Researcher: The surface this nanobody covers is a patch of strands and neighbouring loops on an LTD domain-containing protein from Acidocella.

Target: MRIILRSVFLAASLLSGPGLTWAAIGVNADHGAVWQTTKIGETTQGFLEIHNNGTASDVLTGWDCPVAGATTLVDGAGKALTSLTIQPGQSVTLSANGPHLVLQSTHFTVDYGSLVPCSLTFRDAGDVGVYLNAVPAP

Starting nanobody: QVQLQESGGGLVQAGGSLRLSCAASGNNFSTYAMGWYRQAPGKEREFVAAIFTSGLTIYADSVKGRFTISRDNAKNTVYLQMNSLKPEDTAVYYCASFKYGYWGQGTQVTVSS

Folding the sequences together gives this model.
């Protein structure tokens, strides 16, 4: 009885505190967009929103849009990035003027209105799926 | 070059189930993502589902919860289990290899009300 009560209190304190004793992992991505292409082999840009609804930071460490021969993450100046940190409660927008995806040497045309599936890899959340909706470039 | 052959389509009543298969020929099946697209008469081809080499799956919103994509790398085969079928699911279903930009000739699925 006494040992069980001590174990229950220790576990309860670690698991049931006011959002402080356990990290909620809740990373998702949505609002995916990609500029349409008209020829196989073209390079295009992909955009999305990342939401960390969890209680700890997470790190985007991988990206793969299989329609492309290679997928890269770049900053607003076009410099390759190796990661992107998402703070708890933060939403990060990948946009043409900031960090965004570059889909190089596409294997299909990216037809207007089509969806392009992508995998994002996070340090803690693991693999998260998103699709990009093909739209005209501005 | 990968060659893709879809099978398992047919006529089914609304609420029914079908399982589509896609046999892939060629090398390195296990090293690339596979997917399913569909095209209804008079509509553009639309994405249905994808499966990555990691096992990650992605579904179009219209099929999420009803369709399951899977792969068997030993058999070079991708499957689409389609449950709770609706008349709106009527289409030709195409298996796709994303790495080579190729899909098969398709299999007809017809869902009657």
């Amino acid at each position: 009885m006494r040992i069980i009560l001590r174990s229950v209190f220790l576990a309860a304190s670690l698991l049931s505190g006011p959002g402080l004793t356990w990290a909620a992992i809740g990373v998702n991505a949505d609002h995916g967009a990609v500029w349409q292409t008209t020829k196989i082999g073209e390079t295009t840009q992909g955009f999305l929103e990342i939401h960390n609804n969890g209680t700890a930071s997470d790190v985007l460490t991988g990206w793969d849009c299989p329609v492309a021969g290679a997928t890269t993450l770049v900053d607003g100046a076009g410099k390759a990035l190796t990661s992107l940190t998402i703070q708890p409660g933060q939403s990060v927008t990948l946009s043409a003027n900031g960090p965004h995806l570059v889909l190089q040497s596409t294997h299909f045309t990216v037809d207007y209105g089509s969806l392009v599936p992508c995998s994002l890899t996070f340090r803690d959340a693991g693999d998260v799926g998103v699709y990009l909706n093909a739209v005209p470039a501005p | 070059q990968v060659q893709l052959q879809e099978s398992g389509g047919g006529l089914v009543q609304a609420g029914g189930s079908l399982r589509l298969s896609c046999a892939a020929s060629g090398n390195n099946f296990s090293t690339y993502a596979m997917g399913w697209y569909r095209q209804a008469p008079g509509k553009e081809r639309e994405f249905v589902a994808a499966i990555f080499t990691s096992g990650l799956t992605i579904y179009a919103d219209s099929v999420k919860g009803r369709f399951t994509i899977s792969r068997d790398n030993a058999k070079n085969t991708v499957y689409l289990q389609m449950n709770s079928l609706k008349p709106e699911d009527t289409a030709v279903y195409y298996c796709a290899s994303f790495k080579y930009g190729y899909w098969g000739q398709g299999t007809q699925v017809t869902v009657s009300s």

Numbering is sequential along each chain. How do they meet?

Modeller: The binder's CDR2 lies across the strands, while CDR3 meets the loops. Structures and outcomes here are all model predictions, so experiments might show different effects on binding.

Researcher: What does the CDR2 mutation Leu56→Asn do? The leucine rests against the target's Ser119, Asp127, Val128 and Gly129.

Modeller: It is predicted to be severely damaging, with no reliable binding pose. A polar amide is probably a poor substitute for leucine's nonpolar surface against these strands.

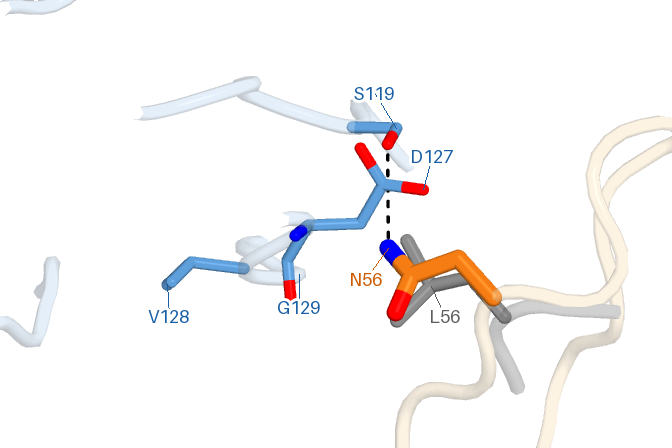
Leu56→Asn beside Ser119, Asp127, Val128 and Gly129, with the old side chain gray, the new one orange and target residues blue. Only one of the repeated predictions is pictured each time, with dashes for its possible hydrogen bonds; the text counts only contacts that most of the models share.

Researcher: And Leu56→Gly, at the same contacts?

Modeller: Also predicted to be very damaging, and the complex becomes uncertain. Glycine has no side chain to cover the strands and may loosen the loop.

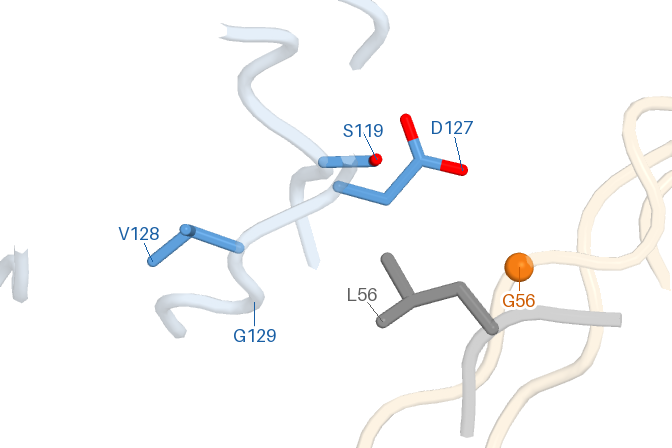
Leu56→Gly with target Ser119, Asp127, Val128 and Gly129.

Researcher: In CDR3, Gly101 only grazes the target's His107 and Phe108. What about Gly101→Thr?

Modeller: That is predicted to be damaging. Threonine touches target Ile40 and His107 and hydrogen-bonds to the latter's backbone. The binder's Ala96 also reaches Phe108, and its Phe98 gains a backbone hydrogen bond with His107. These gains don't explain the result; perhaps the loop needs glycine's flexibility.

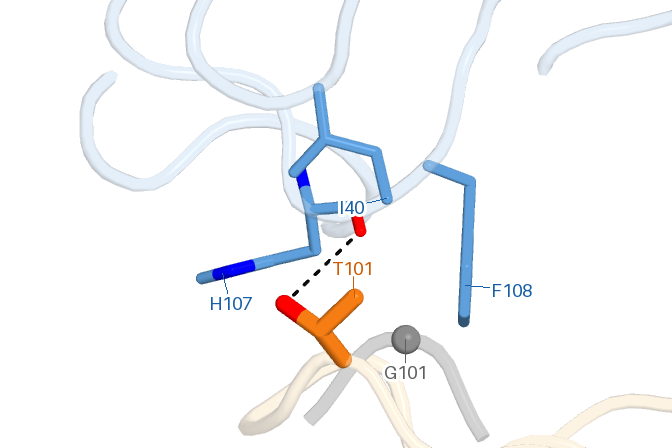
Gly101→Thr with target Ile40, His107 and Phe108.

Researcher: Asn28, in CDR1, has no consistent contact with the target. How does Asn28→Thr fare?

Modeller: It is predicted to be advantageous, and this variant becomes the current lead. Threonine makes no lasting contact either, so any benefit is presumably indirect, perhaps through CDR1's shape.

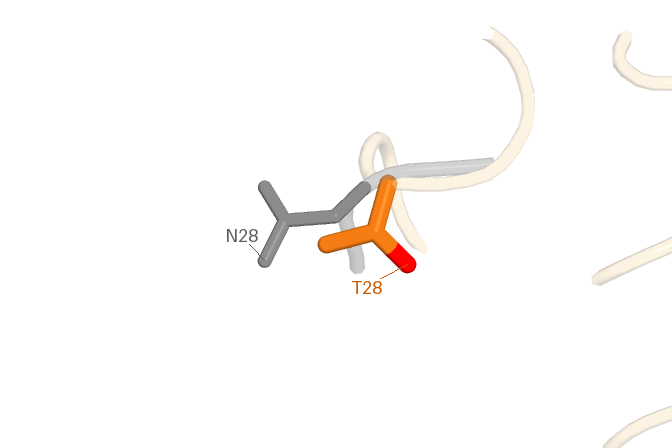
Asn28→Thr, with no target residue close enough to draw.

Researcher: Phe98 in CDR3 sits against the target's Pro66, Val67, Phe108 and Pro117. What happens with Phe98→Tyr?

Modeller: The mutation is predicted to be advantageous and joins Thr28 in the current lead. Tyrosine keeps Pro66, Val67 and Phe108, leaves Pro117, and forms a backbone hydrogen bond with target His107. Its ring may settle better among these nonpolar residues; that bond does not involve the added hydroxyl.

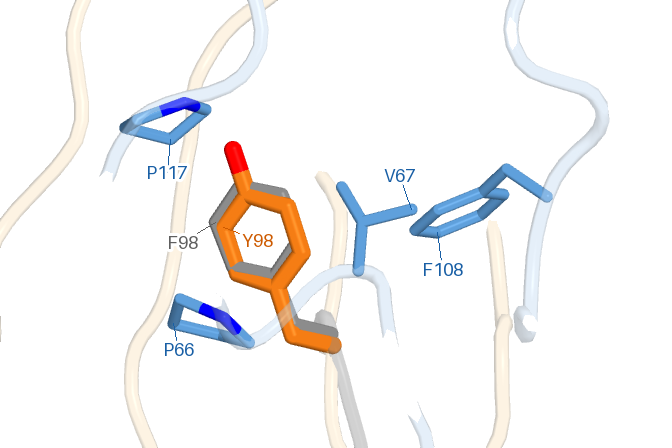
Phe98→Tyr with target Pro66, Val67, Phe108 and Pro117.

Researcher: Then Tyr98→Leu, replacing the residue that meets Pro66, Val67, Phe108 and His107?

Modeller: It is predicted to be tolerated, with about equal performance, so tyrosine stays. Leucine retains only the target's Pro66 and Phe108, suggesting that bridging those two matters more than aromaticity or the hydrogen bond.

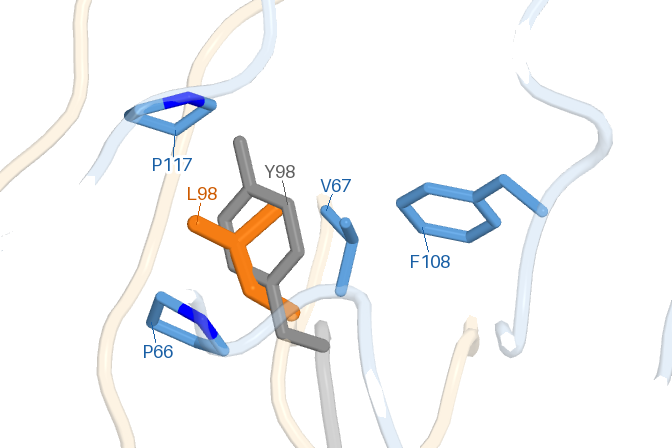
Tyr98→Leu with target Pro66, Val67, Phe108 and Pro117.

Researcher: CDR2's Phe52 contacts the target's Pro66, Pro117, Cys118 and Ser119. What of Phe52→Leu?

Modeller: This one is predicted to be highly damaging. Leucine reaches just Pro66 and Ser119. The binder's Leu56 also loses target Val128 and Gly129, and its Ile58 loses Cys118, so the ring probably helps seat all of CDR2.

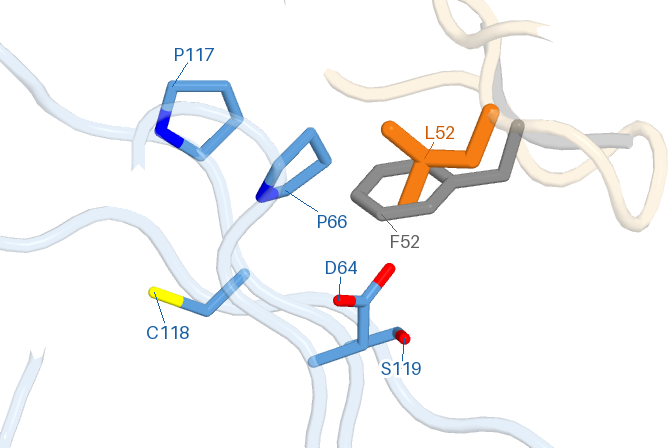
Phe52→Leu with target Asp64, Pro66, Pro117, Cys118 and Ser119.

Researcher: In the current lead, Leu56 touches target Ser119, Val128 and Gly129. How about Leu56→Arg?

Modeller: Arginine is predicted to be severely damaging, leaving no convincing placement. Although the target's Asp127 is nearby, a long, charged side chain seems ill suited to this close packing.

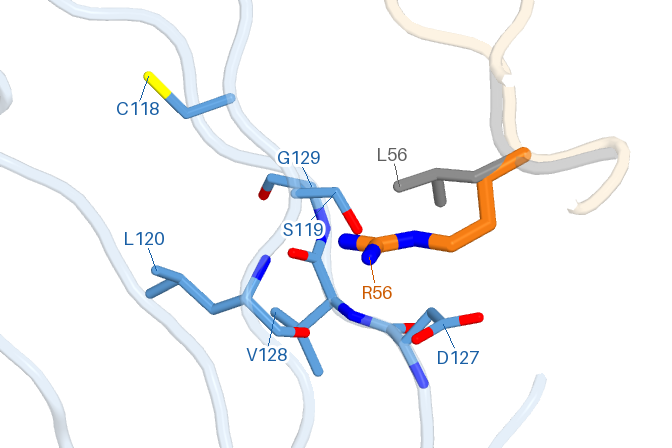
Leu56→Arg, laid onto the earlier design's pose, with target Ser119, Asp127, Val128 and Gly129.

Researcher: Tyr98 still meets target Pro66, Val67, Phe108 and His107. What does Tyr98→Val do?

Modeller: It is predicted to be very damaging, with no dependable pose. Valine is nonpolar but shorter than leucine and branched next to the backbone, so it may fail to span Pro66 and Phe108.

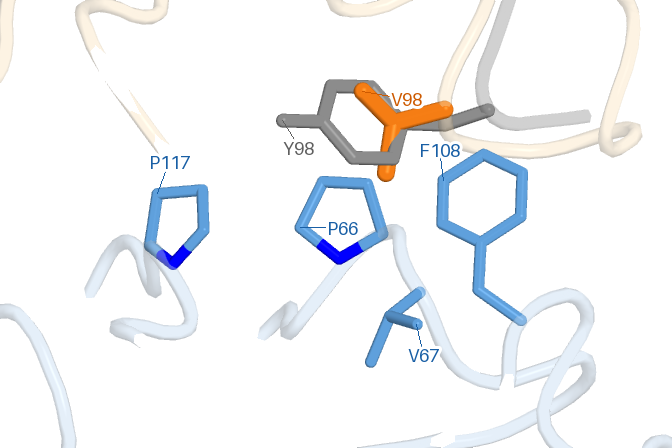
Tyr98→Val with target Pro66, Val67, Phe108 and Pro117.

Researcher: Next door, Ser97 just brushes the target's Phe108. And Ser97→Met?

Modeller: Methionine is predicted to be advantageous and enters the current lead alongside Thr28 and Tyr98. It hardly touches Phe108 either, so the contacts offer no explanation. It might support CDR3 from within the nanobody.

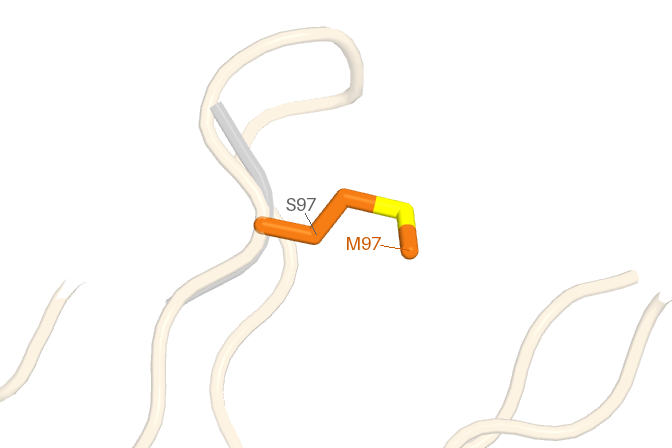
Ser97→Met, with no target residue close enough to draw.

Researcher: Tyr98 now lies against target Pro66, Val67 and Phe108. What about Tyr98→Arg?

Modeller: That is predicted to be strongly damaging, and the binder has no well-defined position. Burying a charge among those nonpolar side chains is likely costly.

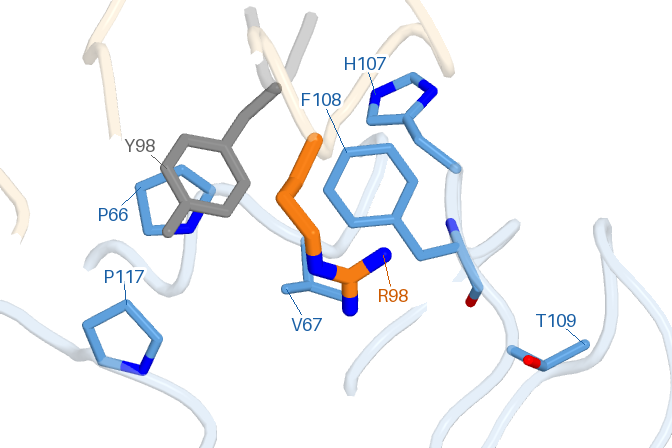
Tyr98→Arg, laid onto the earlier design's pose, with target Pro66, Val67, His107 and Phe108.

Researcher: And Tyr98→Met, at those same contacts?

Modeller: It is predicted to be damaging, though less so than arginine. Methionine touches target Pro66 and Pro117 but misses Val67 and Phe108, and the binder's Ala96 loses Phe108 too. The flexible chain apparently fails to make the bridge that leucine manages.

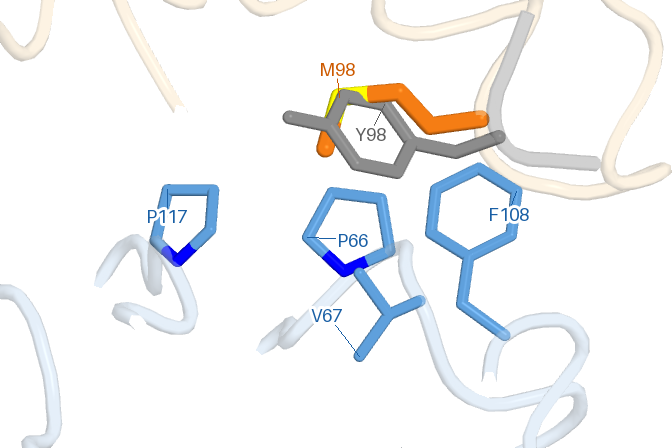
Tyr98→Met with target Pro66, Val67, Phe108 and Pro117.

Researcher: Ile58 in CDR2 covers the target's Pro117, Cys118, Gly129 and Tyr131. How does Ile58→Asn fare?

Modeller: Asparagine is predicted to be severely damaging, with no trustworthy complex. A short, polar group probably cannot replace isoleucine's hydrophobic packing across the strands.

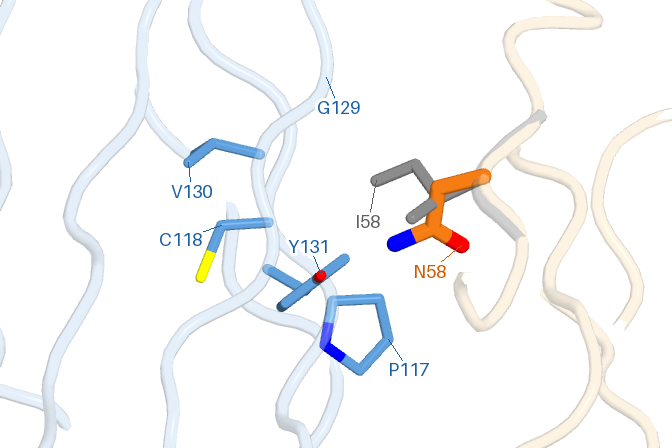
Ile58→Asn, laid onto the earlier design's pose, with target Pro117, Cys118, Gly129 and Tyr131.

Researcher: CDR1's Ala33 touches the target's Pro66. What happens with Ala33→Leu?

Modeller: The mutation is predicted to be highly damaging, and no clear pose emerges. Alanine already reaches the proline, so leucine's extra bulk may hold the surfaces apart.

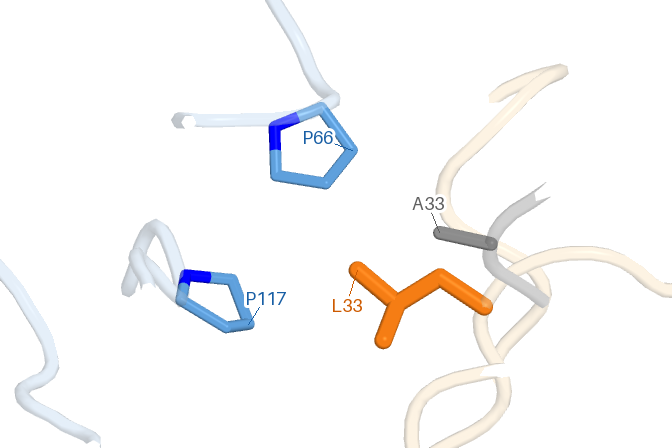
Ala33→Leu with target Pro66 and Pro117.

Researcher: What of Ile58→Trp, where isoleucine meets target Pro117, Cys118, Gly129 and Tyr131?

Modeller: It is predicted to be very damaging, leaving the binder's placement uncertain. Tryptophan is hydrophobic but probably too large for this site.

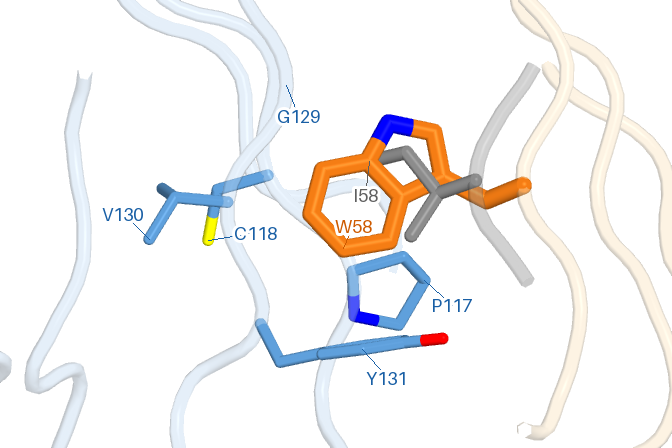
Ile58→Trp with target Pro117, Cys118, Gly129 and Tyr131.

Researcher: And Ile58→Gln, at the same spot?

Modeller: Glutamine is predicted to be damaging, but more moderately. It touches only target Gly129 and Val130, while the binder's Leu56 loses Val128 and Gly129. Being longer than asparagine may let it salvage some packing, though its polar tip suits the site poorly.

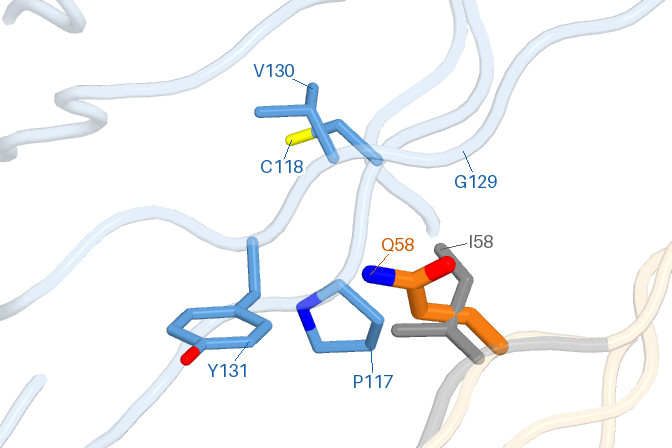
Ile58→Gln with target Pro117, Cys118, Gly129, Val130 and Tyr131.

Researcher: Leu56 currently rests on target Ser119, Asp127, Val128 and Gly129. What does Leu56→Pro do?

Modeller: It is predicted to be severely damaging, without a credible pose. Proline is nonpolar, but it lacks leucine's reach and may distort the CDR2 backbone.

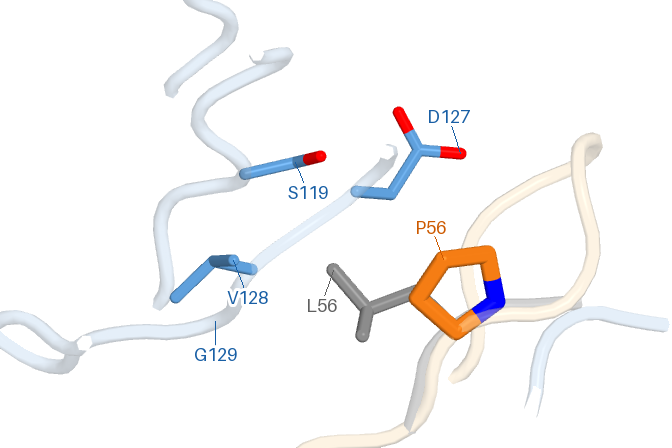
Leu56→Pro, laid onto the earlier design's pose, with target Ser119, Asp127, Val128 and Gly129.

Researcher: How about Phe52→Ile, replacing the ring against target Pro66, Pro117, Cys118 and Ser119?

Modeller: Isoleucine is predicted to be damaging. It keeps only Pro66, while the binder's Leu56 loses target Val128 and Gly129 and its Ile58 loses Tyr131. Again, a smaller aliphatic group seems to unseat CDR2. The contacts don't explain why it fares better than leucine.

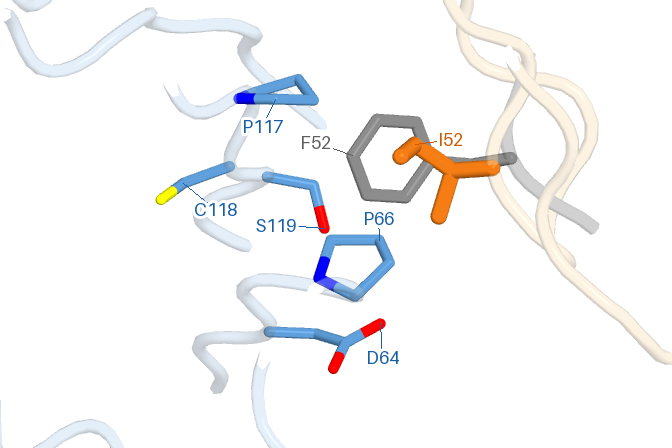
Phe52→Ile with target Asp64, Pro66, Pro117, Cys118 and Ser119.

Researcher: Which design is best overall?

Modeller: The one carrying Asn28→Thr, Phe98→Tyr and Ser97→Met. It is predicted to be far better than the start, with a confidently modelled interface.

Final nanobody: QVQLQESGGGLVQAGGSLRLSCAASGNTFSTYAMGWYRQAPGKEREFVAAIFTSGLTIYADSVKGRFTISRDNAKNTVYLQMNSLKPEDTAVYYCAMYKYGYWGQGTQVTVSS

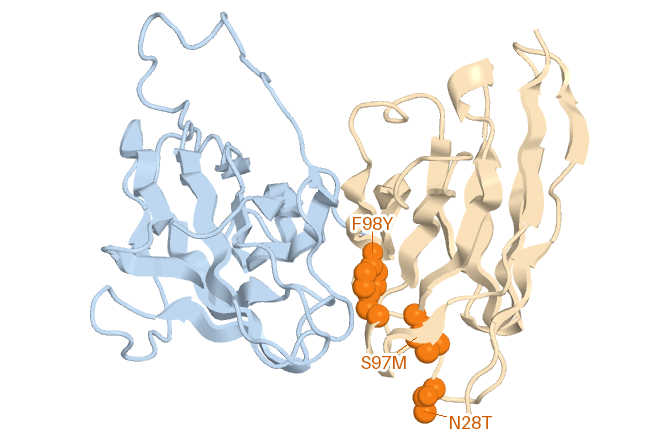
The final complex, with the target pale blue, the binder pale orange and the side chains that differ from the start as orange spheres.

Researcher: So what does this target want from a binder?

Modeller: The predictions favor closely fitted nonpolar side chains. On the strands, that means the binder's Phe52 ring over target Pro117, Cys118 and Ser119, with Leu56 and Ile58 spanning across to Gly129 and its neighbours. At the loops, they favor a small Ala33 against target Pro66, tyrosine or leucine at binder position 98 bridging Pro66 and Phe108, and glycine over threonine at 101. The binder's Thr28 and Met97 appear to help indirectly.

Other binder contacts go untested. Phe47 and Ala50 lie on target Pro117, and Ala96 and Trp103 on Phe108, while Ser54, Asp61 and the Lys99 backbone hydrogen-bond to target Asp127, Tyr131 and His107, respectively.

In the binder, the predictions argue against amides at 56 or 58, arginine at 56 or 98, glycine or proline at 56, valine or methionine at 98, extra bulk at 33 or 58, and losing the ring at 52.